# Designing a minibinder against Culicoides CSON004099

The target is the CSON004099 protein from Culicoides, or possibly one domain of it.

Target sequence: MVTYEELFAKIEAHINKADKTKERKVPYSYTFKLTKDGNVIKSYFIDLKNLTYKVGEHPADCTITLDHELMVKLGTGAMKAADALSQDLVSIEGKVELVMALETFIGQLNA

Starting binder: MTQEEKEDLAKVIIVFARQFLKIPKKNKEDRKRLGGVIEENYIKLKGEDKEFSKELQKILEEIARGDQELLNHIRRAAQ

Modelled complex:
């Protein structure tokens, strides 16, 4: 069973090994606010434009609040972002359209 | 484009339309930006499956009832 901590460790490793000389396919920043029973238990800041990874809430182009187990399903490809959006399982602040750009990053992460 | 992918795109366009309605009308920049995103994705779907896009158009116009700016975006993309 993959945990959100294991997922985000994988994301950090992916960012750290990214080729900085290549054009970013997903040049946006995200803050993920992970919940358990409706309470935020952990937040991560992922800046795919500048290849920066931080624990905590930071201003981002798109801030996504969702259950920590749902985040694992999305990050592993077990659930599609379109389904999570249509079922109102996520709360989005900022540029909502950037959630779909995240699918490209998820594909890269799991390649 | 698979049928599943077309259905996923339609769901996303619907979500974007509902989010458009939440942007205050005074916020012209954000409404124009998201309206353009809606148009771009609708046009992509129409190029893939014109009949499916017509069914989506009916849903989007119902969602856009009461917001002429969103209706205009939908109708322009469907031309």
């Amino acid at each position: 069973m993959v945990t959100y901590e294991e997922l985000f460790a994988k994301i950090e490793a992916h960012i750290n090994k990214a080729d900085k000389t290549k054009e970013r396919k997903v040049p946006y920043s995200y803050t993920f606010k992970l919940t358990k029973d409706g309470n935020v238990i952990k937040s991560y800041f992922i800046d795919l434009k500048n290849l920066t990874y931080k624990v905590g809430e930071h201003p981002a182009d798109c801030t996504i609040t969702l259950d920590h187990e749902l985040m694992v399903k999305l990050g592993t490809g077990a659930m599609k972002a379109a389904d999570a959006l249509s079922q109102d399982l996520v709360s989005i602040e900022g540029k909502v359209e950037l959630v779909m750009a995240l699918e490209t990053f998820i594909g890269q992460l799991n390649a | 484009m698979t049928q599943e992918e077309k259905e996923d795109l339609a769901k996303v366009i619907i979500v974007f339309a509902r989010q458009f309605l939440k942007i205050p009308k005074k916020n012209k920049e954000d409404r124009k930006r998201l309206g353009g995103v809606i148009e771009e994705n609708y046009i992509k779907l129409k190029g893939e499956d014109k009949e499916f896009s017509k069914e989506l158009q009916k849903i989007l116009e119902e969602i856009a009832r009461g917001d002429q700016e969103l209706l205009n975006h939908i109708r322009r993309a469907a031309q």

All structures here are computed, and every effect on binding is judged from those models rather than measured.

## The first helix and target residues I92 and V96

The first variant combines Q19Y and S53A, and predicted binding improves greatly. On the binder's first helix, Q19 touches only the target's V96. Tyrosine keeps that contact, reaches I92 and hydrogen bonds to its backbone, a good use of a ring tipped with a hydroxyl. Position 53, on the third helix, has no lasting contact with the target before or after. Both mutations carry forward into the new parent.

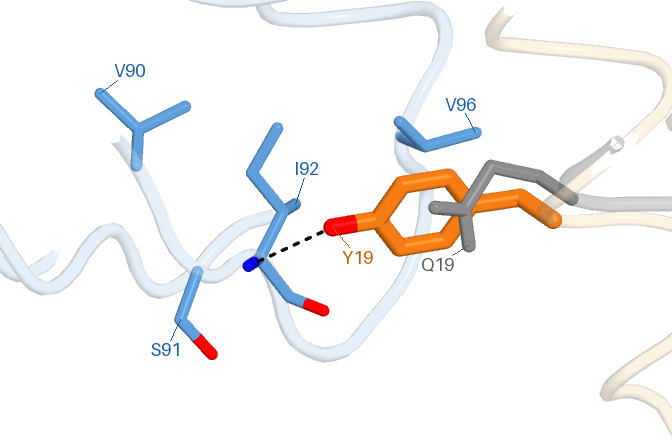
Q19Y near target V90, S91, I92 and V96, with the old side chain in gray, the new one in orange and target residues in blue. Here and below, any dashes link polar atoms that lie close in one sampled model; the text goes by what most predictions agree on, which may be fewer bonds.

The model suggests that F16W with V37I leaves affinity far lower than the parent's. Tryptophan still meets the target's V96 and E97 but loses M100, while isoleucine, on the second helix, touches E97 just as valine does. Extra bulk may fit poorly, though the two effects can't be separated.

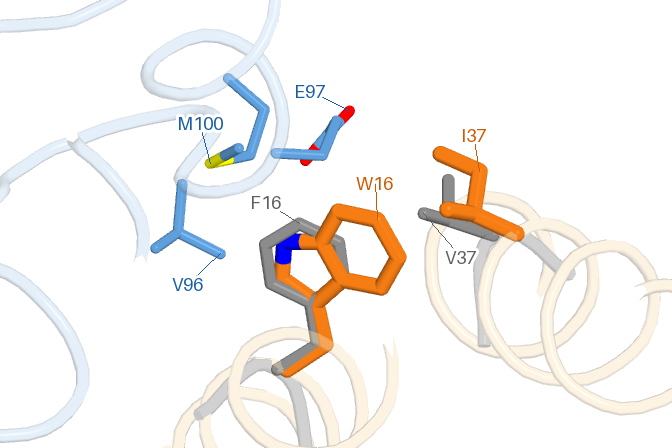
F16W and V37I with target V96, E97 and M100.

Next is F16P, probably much looser than the parent. Position 16 loses its hold on the target, and farther along the helix, binder E4 and D8 give up their salt bridges to target K80. Proline lacks the backbone NH that a helix relies on, which could explain the spread of the damage.

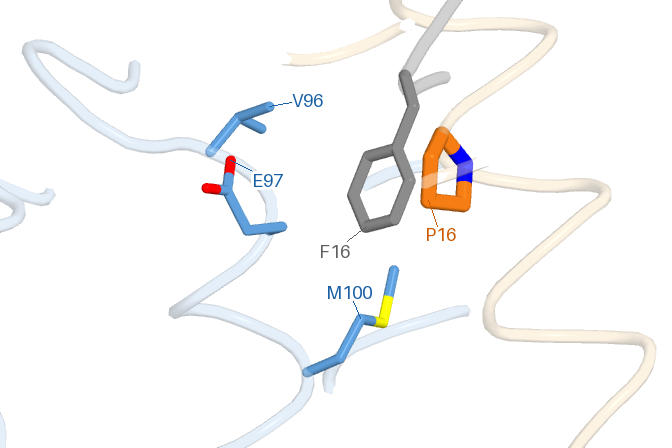
F16P with target V96, E97 and M100.

Computationally, the binder carrying Y19A binds far less well than the parent. Alanine still touches the target's V96 but is too short to reach I92, and it has no side-chain group to offer a hydrogen bond.

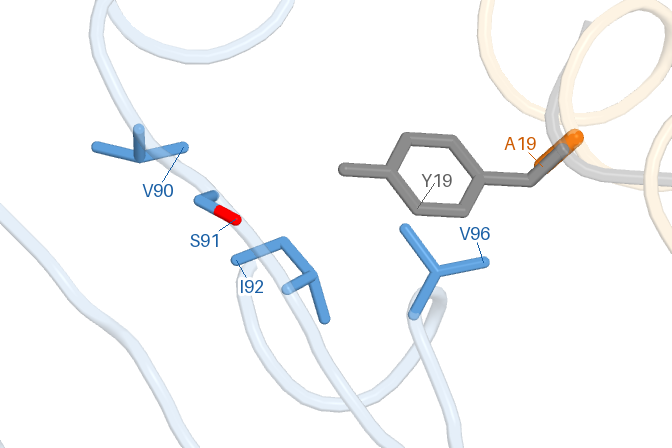
Y19A with target V90, S91, I92 and V96.

What Y19Q produces is much weaker predicted binding. Glutamine can form hydrogen bonds, yet here it contacts only the target's V96. Since A53 is still present, this reversal credits the earlier gain to tyrosine: S53A can't deliver it alone.

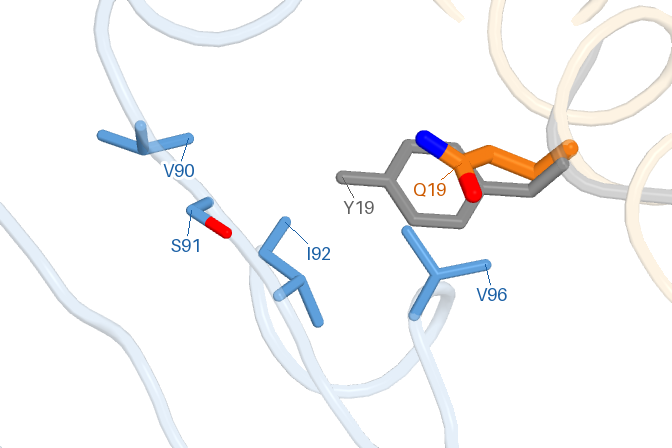
Y19Q with target V90, S91, I92 and V96.

The interface after F16M is plausibly far less stable. Methionine keeps the target's E97 but lets go of V96 and M100. It is hydrophobic, but a flexible chain seems a poor substitute for a broad, flat ring.

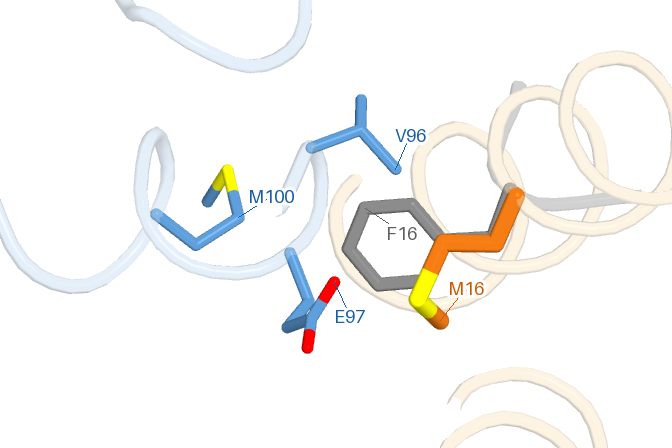
F16M with target V96, E97 and M100.

With F16L and Y19Q together, modelled binding worsens sharply. Leucine contacts only the target's E97, glutamine again misses I92, and the salt bridges to K80 disappear. Y19Q is costly by itself, so leucine's share is unknown.

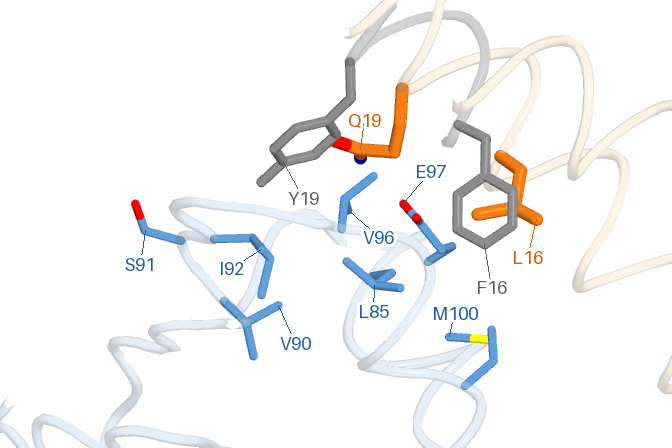
F16L and Y19Q with target L85, V90, S91, I92, V96, E97 and M100.

## Positions 34, 19, 15 and 37 across the two helices

The model puts affinity after L34F far below the parent's. On the binder's second helix, L34 rests against the target's V96, whereas phenylalanine meets E97 instead. Binder Y19 also loses its grip on I92, hydrogen bond included. The larger ring may shift how the binder sits, disturbing a contact on the neighboring helix.

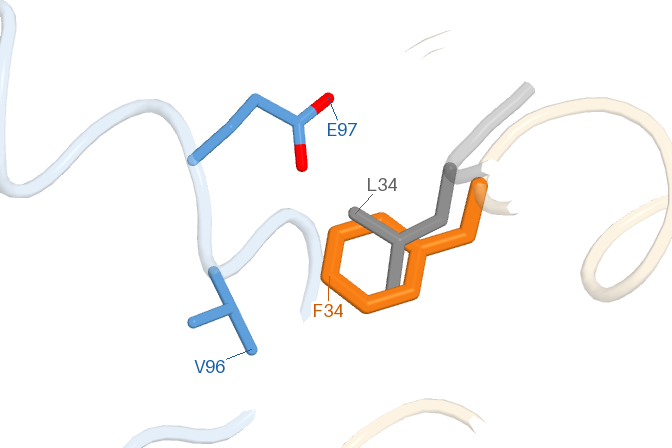
L34F with target V96 and E97.

Y19L is probably a much looser binder than the parent. Like alanine and glutamine, leucine touches the target's V96 and misses I92. Hydrophobic character alone apparently isn't enough at this position.

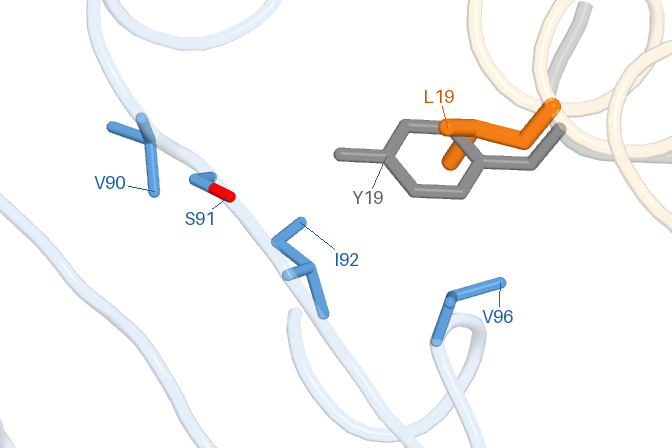
Y19L with target V90, S91, I92 and V96.

In the computed complex, the variant carrying E4S and Y19F compares very unfavorably with the parent. Phenylalanine keeps contact with the target's I92 and V96 but, lacking the hydroxyl, forms no backbone hydrogen bond. Near the start of the first helix, serine replaces the salt bridge to target K80 with a hydrogen bond. The result fits a role for the tyrosine hydroxyl, but the lost charge could matter too.

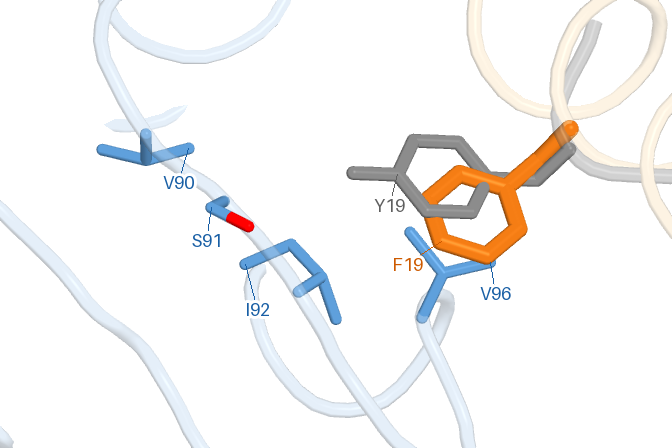
Y19F with target V90, S91, I92 and V96.

V15I yields far weaker predicted binding. Valine, on the first helix, touches the target's L85, and isoleucine adds A82 and S86. Meanwhile, binder D8 loses A82 and binder K11 loses S86. The extra carbon may displace its neighbors, a reminder that a side chain can touch more of the target without helping the whole interface.

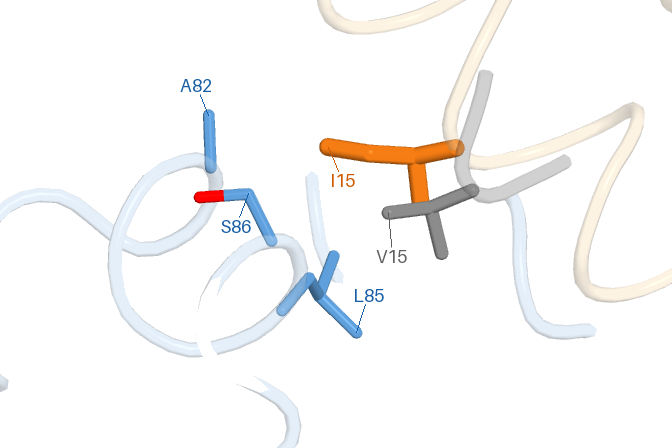
V15I with target A82, L85 and S86.

After V37L, the interface is plausibly much less stable. Either side chain lies against the target's E97, so the local contact doesn't explain the drop. On the other helix, binder D8 and V12 both lose target A82, hinting that the larger residue nudges the binder out of position.

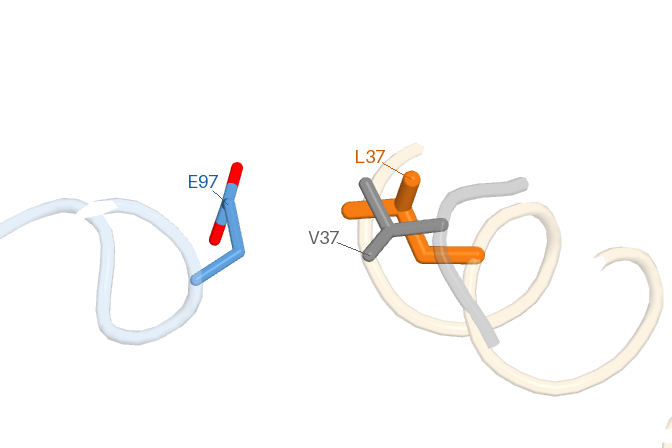
V37L with target E97.

## Position 16 and the surface around target E97

With F16Y, predicted binding improves, and this variant becomes the parent. Tyrosine keeps the ring against the target's V96 and E97, although the M100 contact goes, as does the salt bridge from binder K11 to target D83. These contacts don't account for the gain. A hydroxyl may suit the polar surroundings of E97, but no new hydrogen bond appears. Losing M100 is evidently tolerable, so that alone is unlikely to explain the other results at position 16.

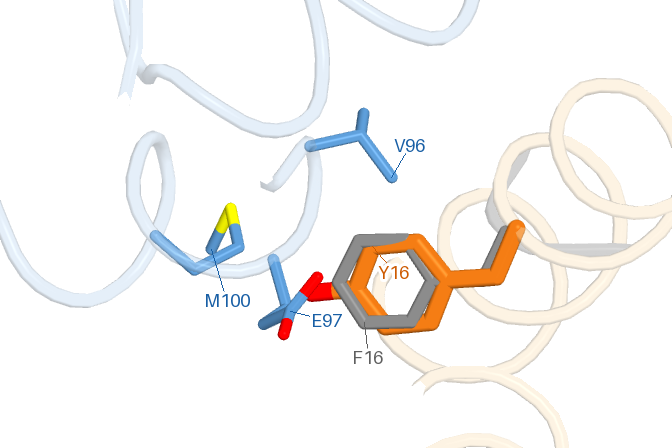
F16Y with target V96, E97 and M100.

The model suggests that Y16T leaves affinity far lower than before. Threonine keeps a hydroxyl but makes no stable contact with the target, and binder V12 loses target A82. The K11 salt bridge to target D83 returns without rescuing the design. The ring's reach appears to be what is missing.

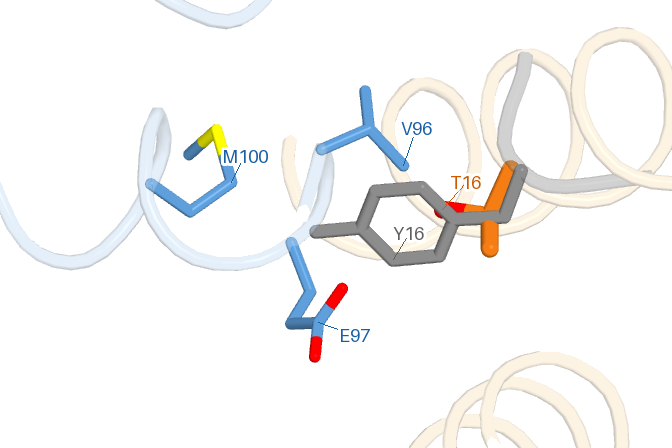
Y16T with target V96, E97 and M100.

## Position 33 and target residues K95 and E97

R33T probably binds much more loosely than the parent. On the binder's second helix, R33 forms a salt bridge with the target's E97 and lies along K95, despite their shared positive charge. Short, neutral threonine only grazes E97. Any relief from repulsion seems too small to repay the lost bridge and packing.

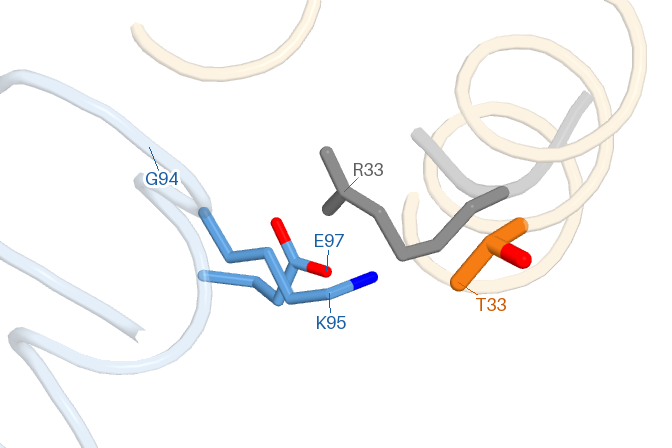
R33T with target G94, K95 and E97.

Computationally, the binder carrying R33D and V37N fares far worse than the parent. The new pairings look sensible: aspartate forms a salt bridge with the target's K95, and asparagine hydrogen bonds to E97. However, the bridge to E97 is gone, as is the one from binder E4 to target K80. Placing a negative charge near E97 could be costly, though neither mutation is tested alone.

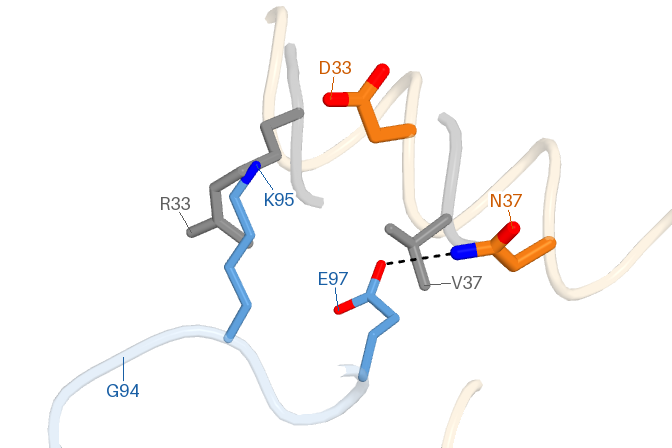
R33D and V37N with target G94, K95 and E97.

What R33F produces is much weaker modelled binding. The ring lies against the target's E97 but can't pair with its charge, and the K95 contact is lost, along with the E4 bridge to target K80. Every replacement for R33 gives up the E97 salt bridge, which suggests that length and positive charge both matter here.

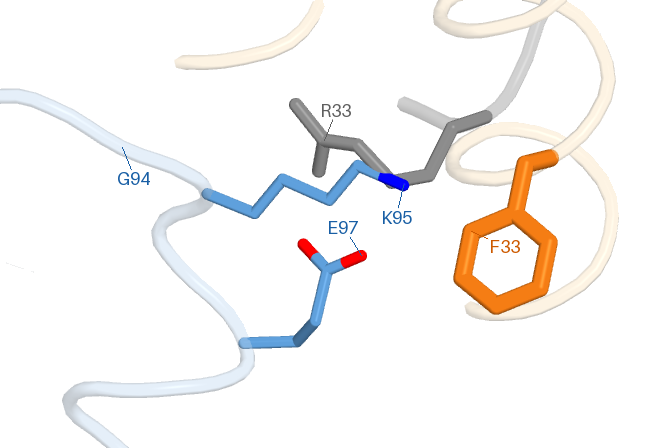
R33F with target G94, K95 and E97.

## What the target wants

The best design carries F16Y, Q19Y and S53A. It is predicted to bind far better than the start, with a confidently modelled interface.

Final binder: MTQEEKEDLAKVIIVYARYFLKIPKKNKEDRKRLGGVIEENYIKLKGEDKEFAKELQKILEEIARGDQELLNHIRRAAQ

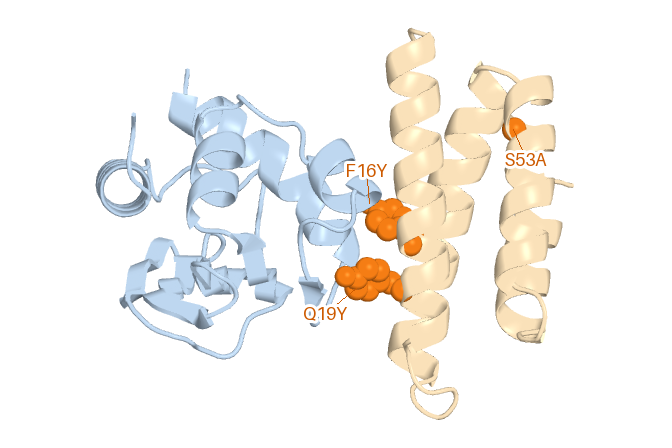
The whole final complex, with the target in pale blue, the binder in pale orange and the side chains that differ from the start as orange spheres.

The predictions favor two tyrosines on the binder's first helix. Y19 covers the target's I92 and V96 and hydrogen bonds to the I92 backbone, which no alternative tried manages. Position 16 wants a single aromatic ring against target V96 and E97, with tyrosine ahead of phenylalanine. On the second helix, the models prefer a long, positive side chain at 33 to pair with target E97, even with K95 close by.

Around these, modest hydrophobic residues are favored: V15 against target L85, L34 against V96 and V37 against E97. The best design also retains V12 against target A82 and M100, and the acidic E4 and D8 opposite K80, though none of these three is changed in isolation. The bridge from binder K11 to target D83 appears dispensable.

The predictions argue against proline or non-aromatic residues at 16, short or ringless ones at 19, removing the positive charge at 33, and adding bulk at 15, 34 or 37, where even one extra carbon can cost contacts elsewhere.